The binder covered a surface formed by a β-sheet, an adjoining helix and the loop between them on an archaeal DUF302 domain-containing protein. Phenylalanines and a leucine made the helix and loop hydrophobic, tyrosines lay exposed on the sheet, and lysines lined the edges.

Target sequence: MELYYTKETEKPFDEVVEKAQEIAKQKGFGVMAVHDFKAAFAKKNLEFTPYKIVEICKPEFAHKALQEDTNLGLIMPCKINVYQKGDKVIVTGLLTDILKSFSSVELGELPDTVSKLVKEIVDETVKA

The starting design was a helical minibinder of 81 residues: GKTLEEKLKEAAELMQELIEEADENGQGEYLILTNLMLPFADFLESDEFDENPEVAEAFAEKMLKILREVRERVRERKAAS

Here is the predicted structure of the unmutated complex.
Amino acid sequence: MELYYTKETEKPFDEVVEKAQEIAKQKGFGVMAVHDFKAAFAKKNLEFTPYKIVEICKPEFAHKALQEDTNLGLIMPCKINVYQKGDKVIVTGLLTDILKSFSSVELGELPDTVSKLVKEIVDETVKA
Amino acid sequence: GKTLEEKLKEAAELMQELIEEADENGQGEYLILTNLMLPFADFLESDEFDENPEVAEAFAEKMLKILREVRERVRERKAAS
Repeated sequence: MELYYTKETEKPFDEVVEKAQEIAKQKGFGVMAVHDFKAAFAKKNLEFTPYKIVEICKPEFAHKALQEDTNLGLIMPCKINVYQKGDKVIVTGLLTDILKSFSSVELGELPDTVSKLVKEIVDETVKA
Repeated sequence: GKTLEEKLKEAAELMQELIEEADENGQGEYLILTNLMLPFADFLESDEFDENPEVAEAFAEKMLKILREVRERVRERKAAS
């Protein structure tokens, strides 16, 4: 089972983070939060590479999933991780195929559909 | 021993190193590390961290223990390849 989908680019970190949010919105996701780990560590005088997690949610999928099992909220916002690794920026999407491992919940085609959209977000983010 | 600041510095450096090593073929390690980052950052920014040095120290030790275990997993995976 593929857990996450990763691509890389030489485009600037901040540009990649902004593009990830734009593409997610174009695909019908809401951007729920953007976590800035370099800034969080810097508050305690710790160095860290530029690293952001963009939490995204597709409302129709989230609504359906939470109606089936409210505990899916623990794993439900999809995440796009963007971080600087040397001269490259790494973009990783957490795939929703992992929801198939929670066998007590029937979500039909939604996990595969959302995973495809996450892969499209990652691909279009690095391509742009 | 190490100060709290030194432990946190070691934890941040090790976390970055392991993320960079795990992103290619270490899906299990990568999942562990990325799910650890959010509570780590949240705790560093919390009032509890700032107001309770015993809790901050225990947190730093626990983070280091977990990160060292992930490092060992990454080393074993690389040695097997």

Its first helix lay along the target's loop, and its second crossed the sheet and helix. All structures and effects on binding described here were computed, and none was tested experimentally.

The first variant changed Ala22 to Met in the loop joining these binder helices, where alanine had grazed target Tyr4. Predicted binding improved, and the substitution was kept. Met22 only brushed target Lys85, but binder Met15 gained packing against target Phe41, and binder Leu31 against target Tyr4, suggesting an indirect benefit.

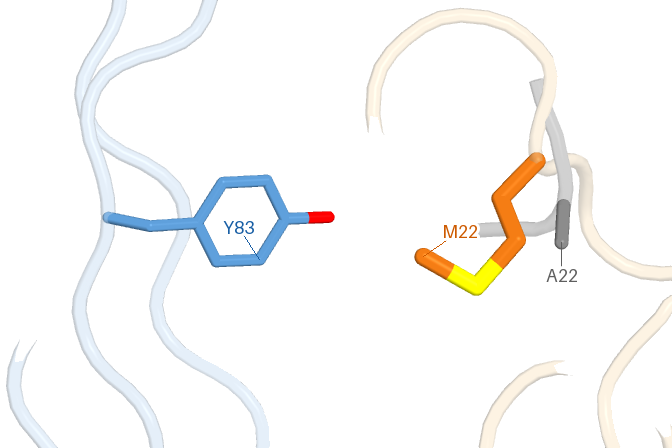
Ala22 to Met near target Tyr83, with the old side chain gray, the new one orange and the target blue. In every panel, a dashed line is a polar contact in that particular model; the text follows the consensus of the predictions, so the two can differ.

Tyr30 to Phe was paired with Asp50 to Tyr. In the second helix, Tyr30 had packed against target Tyr4 and hydrogen-bonded to Tyr51 and Asn81; in the third, Asp50 had formed a salt bridge with target Lys44. The pair ranked higher and was carried forward. Phe30 nestled among target Tyr4, Asn81 and Tyr83, while Tyr50 found no lasting partner. The aromatic sheet may suit a less polar ring, although neither substitution was tested alone.

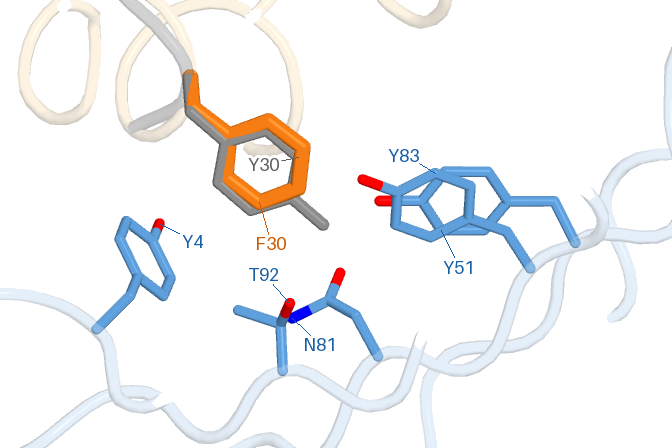
Tyr30 to Phe among target Tyr4, Tyr51, Asn81, Tyr83 and Thr92.

Leu8 to Tyr altered a first-helix residue in marginal contact with target Leu46. Predicted binding was greatly reduced, so leucine stayed. Tyrosine made no closer contact, and binder Ala12 lost its packing against target Leu46, perhaps because the bulkier ring shifted the helix.

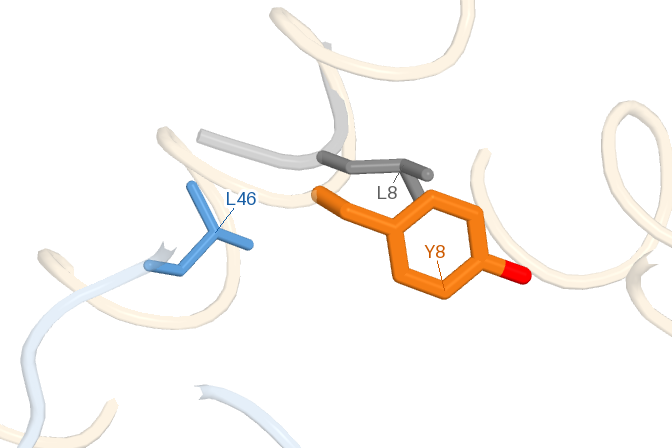
Leu8 to Tyr beside target Leu46.

Met22 to Gly removed the side chain of a loop residue whose backbone hydrogen-bonded to target Lys85. This variant scored far below the best design so far. Glycine lost that bond and merely skimmed target Tyr83; its flexibility may have loosened the turn between the helices.

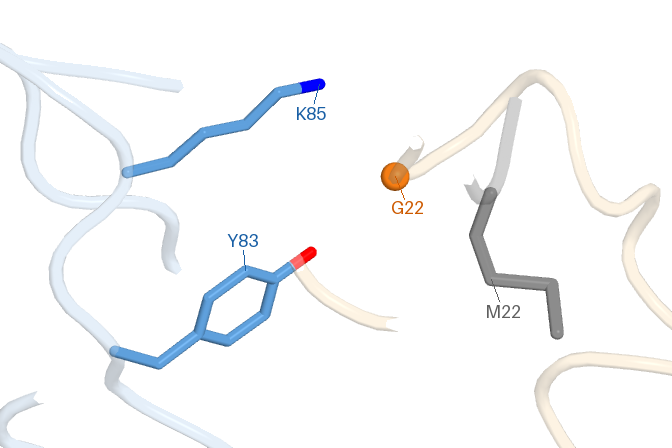
Met22 to Gly with target Tyr83 and Lys85.

Leu8 to Tyr was next combined with Phe49 to Tyr in the third helix. Leu8 had lightly touched target Leu46, and Phe49 had rested against target Lys44. The combination ranked far lower and could not be placed reliably on the target. Tyr8 had been damaging alone and could have accounted for the loss.

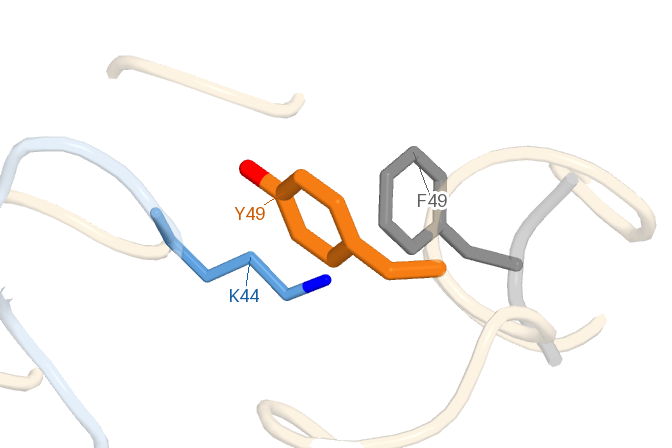
Phe49 to Tyr near target Lys44.

Glu45 to Arg reversed a charge in the second helix, where glutamate lay against target Ala40 and Lys43. The substitution was predicted to weaken binding sharply. Arginine retained the contact with Ala40 but not Lys43, consistent with repulsion between positive side chains.

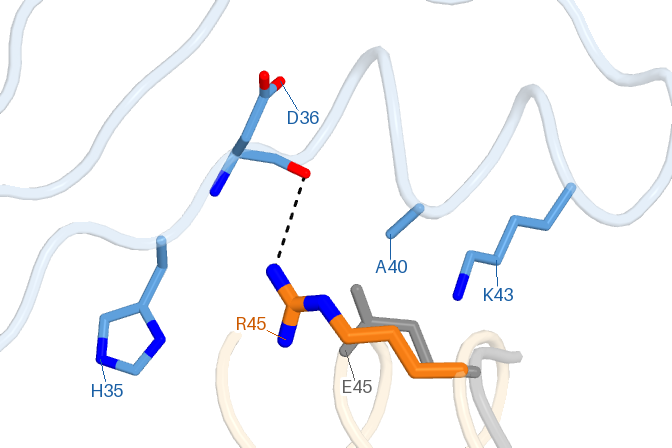
Glu45 to Arg with target His35, Asp36, Ala40 and Lys43.

Leu8 to Ala shortened the side chain that grazed target Leu46. Predicted binding was reduced. The contacts were essentially unchanged and did not explain the result, although losses with both alanine and tyrosine suggested that leucine fitted the binder's own fold better.

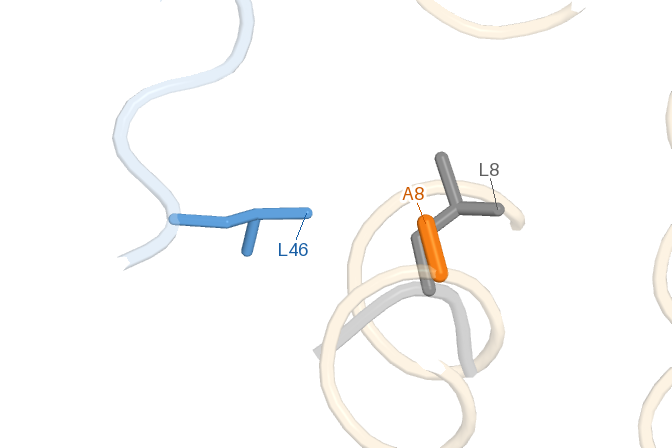
Leu8 to Ala beside target Leu46.

Leu44 to Met changed a second-helix residue lodged among target Ala40, Phe41, Lys44 and Leu46, with its backbone hydrogen-bonded to that lysine. The variant ranked much lower, and its binding mode was uncertain. A flexible, unbranched methionine may have filled this niche less snugly.

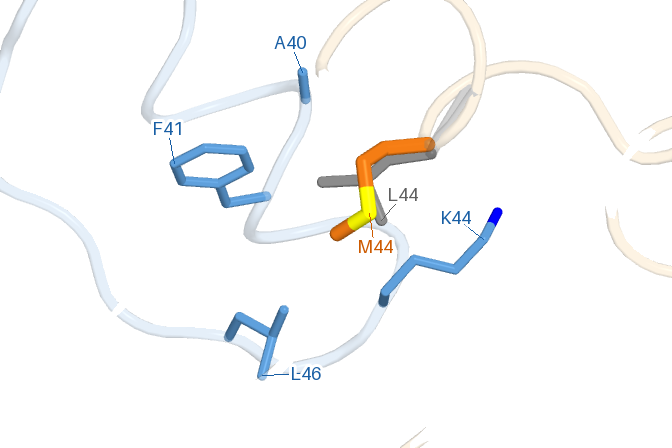
Leu44 to Met among target Ala40, Phe41, Lys44 and Leu46.

Asp47 to Ser removed a third-helix charge just within reach of target Lys44. This was predicted to diminish binding substantially. Serine made no persistent contact, binder Leu44 lost its hydrogen bond to target Lys44, and binder Glu45 lost its packing against target Lys43. The aspartate may have steadied this end of the interface by attracting the lysines.

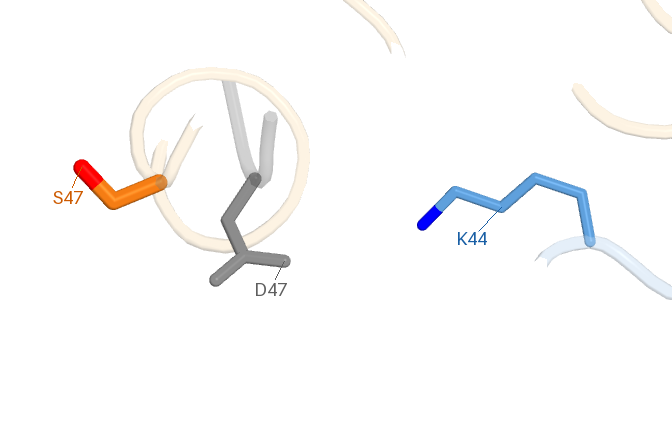
Asp47 to Ser near target Lys44.

Glu20 to Ile and Gln27 to Asn were introduced together. Glu20, in the first helix, had brushed target Lys85, while Gln27, opening the second, had packed against target Leu3 and Tyr4 and hydrogen-bonded to their backbone. Predicted binding was severely reduced, and no dependable arrangement of the complex emerged. Asparagine may have been too short to reach the backbone, but the two effects could not be separated.

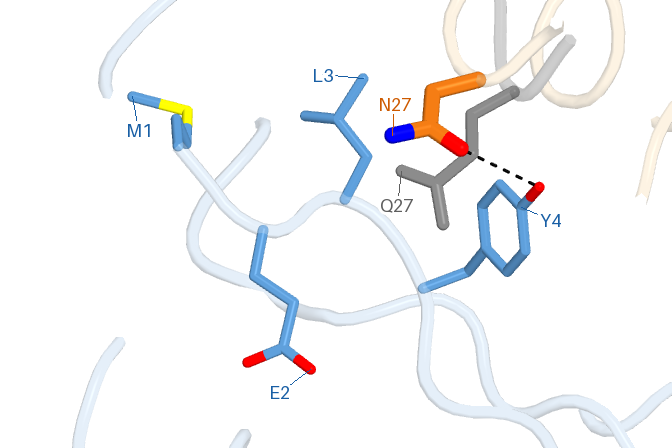
Gln27 to Asn alongside target Met1, Glu2, Leu3 and Tyr4.

Gly26 to Asn added a side chain at a binder loop position with no consistent target contact. The variant scored above the best design so far, and Asn26 joined Met22, Phe30 and Tyr50. Asparagine did not engage the target either, so contacts offered no explanation. It may have restrained the loop while tolerating the backbone angles that glycine often adopts.

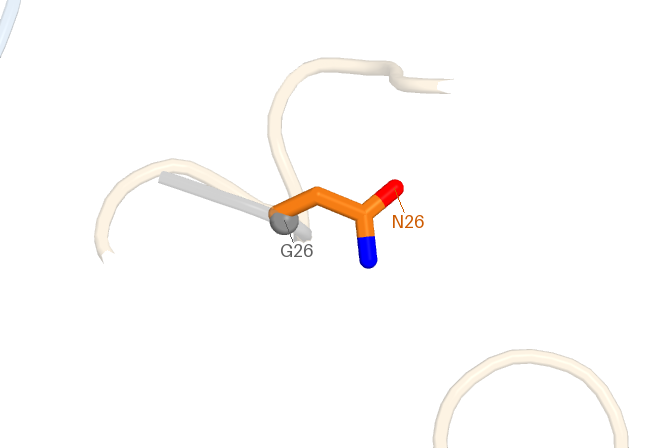
Gly26 to Asn, with no target residue close enough to be drawn.

On this background, Leu8 to Tyr was paired with Gly28 to Leu in the second helix. The old residues had made glancing contact with target Leu46 and Leu3, respectively. The pair ranked lower. Neither larger side chain deepened its contact, and binder Glu45 no longer packed against target Lys43. Given the earlier result for Tyr8, the effect of Leu28 remained unclear.

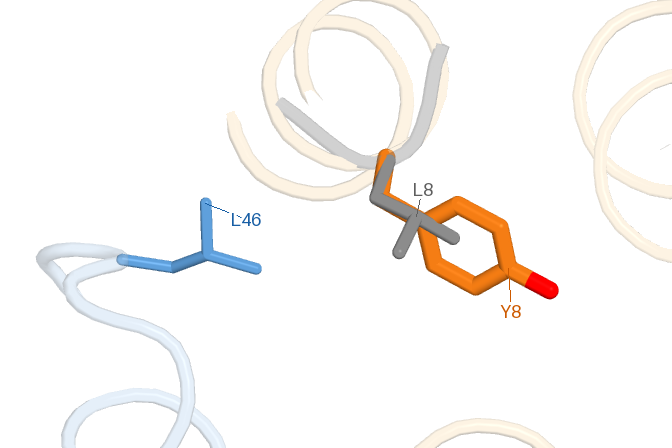
Leu8 to Tyr near target Leu46.

Glu20 to Lys accompanied Leu44 to Ile. Glu20 had skimmed target Lys85, and Leu44 had occupied the niche formed by target Ala40, Phe41, Lys44 and Leu46. Together they were predicted to weaken binding. Ile44 kept its contacts with target Phe41 and Lys44 but lost Ala40 and Leu46, while Lys20 stayed at the fringe of target Lys85. Altered branching, like-charge repulsion or both could have been responsible.

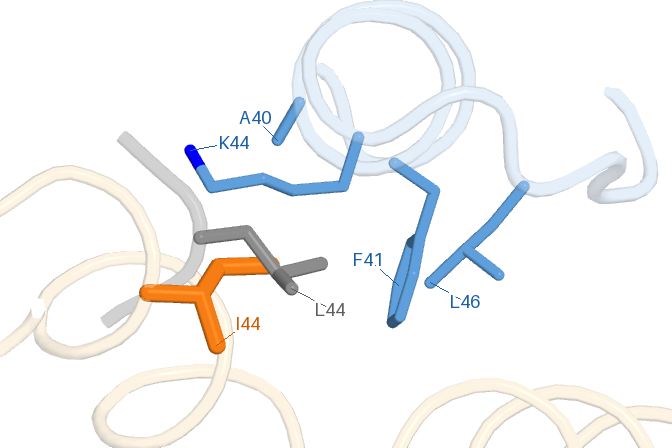
Leu44 to Ile among target Ala40, Phe41, Lys44 and Leu46.

Gln16 to Arg and Leu31 to Arg altered the first and second helices. Gln16 had lain against target Phe48 and Thr49, hydrogen-bonding to the latter's backbone, and Leu31 had rested on target Tyr4. The variant scored far below the best design so far. Arg16 kept only the Phe48 contact, whereas Arg31 still met Tyr4. The lost hydrogen bond was a plausible cause, though the charge at position 31 may also have mattered.

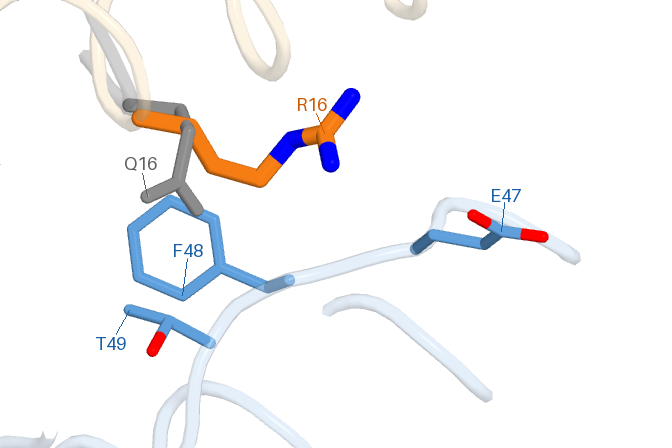
Gln16 to Arg beside target Glu47, Phe48 and Thr49.

Ile19 to Arg replaced a first-helix residue tucked against target Phe48, Tyr51 and Tyr83. Predicted binding was strongly reduced, and the binder's position could not be modeled with confidence. This aromatic cluster probably could not accommodate a long, charged side chain in place of a compact hydrophobic one.

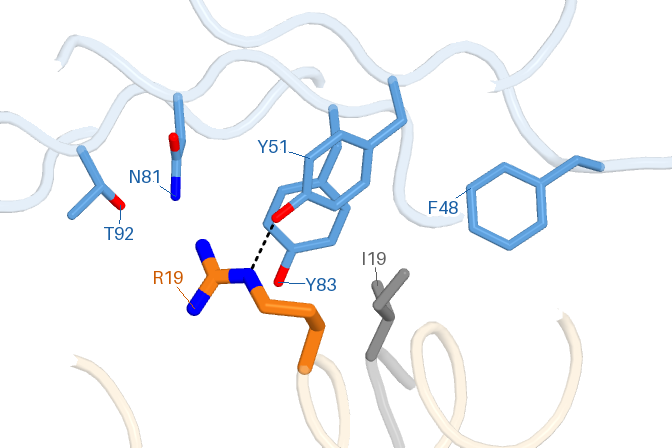
Ile19 to Arg with target Phe48, Tyr51, Asn81, Tyr83 and Thr92.

Pro39 to Ala, in the second helix, was combined with Phe49 to Tyr; neither old residue touched the target consistently in the best design so far. The pair was predicted to boost binding and was retained. Neither new residue held a target contact, but binder Thr34 gained a hydrogen bond to target Asn81, and binder Phe40 packed against target Leu46. Binder Leu44 gave up its hydrogen bond to target Lys44, and binder Glu45 its packing against target Lys43, though a salt bridge linked the latter pair. Removing a mid-helix proline may have let the helix settle better, but a contribution from Tyr49 could not be excluded.

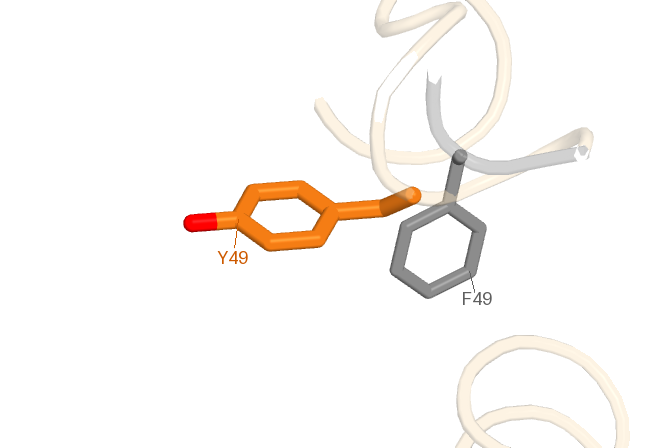
Phe49 to Tyr, with no target residue near enough to be shown.

This design was the best overall and ranked far higher than the start. It carried Ala22 to Met, Gly26 to Asn, Tyr30 to Phe, Pro39 to Ala, Phe49 to Tyr and Asp50 to Tyr. Its interface was predicted with confidence, and binder Tyr50 now lay against target Lys44.

Final sequence: GKTLEEKLKEAAELMQELIEEMDENNQGEFLILTNLMLAFADFLESDEYYENPEVAEAFAEKMLKILREVRERVRERKAAS

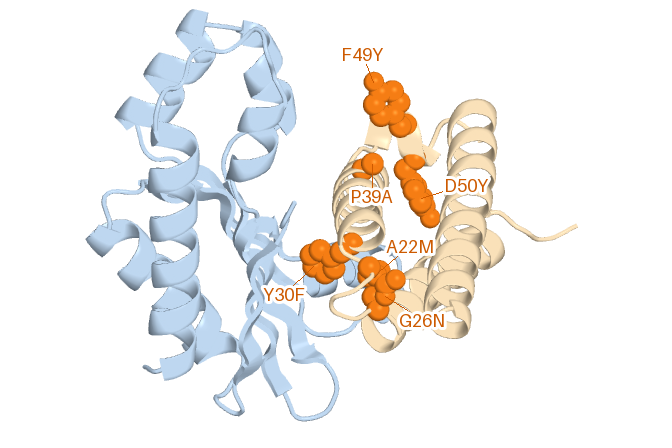
The final complex, with the target pale blue, the binder pale orange and side chains that differ from the start as orange spheres.

Overall, the predictions favored a closely fitted hydrophobic face, with binder Ile19 and Phe30 against the target's aromatic residues and Leu44 between target Phe41, Lys44 and Leu46. Binder Ala12, Met15, Met37, Leu38, Phe40 and Ala41 completed that face but were never varied. Around it, the favored designs had glutamines at binder positions 16 and 27 to reach the target backbone, and acidic residues at 45 and 47 near target Lys43 and Lys44. They also had Leu8, Met22 and Asn26, and lacked the proline at 39, features that may have acted through the binder's shape. The predictions argued against arginine at 19 or 45, glycine at 22, serine at 47, and even conservative replacement of Leu44.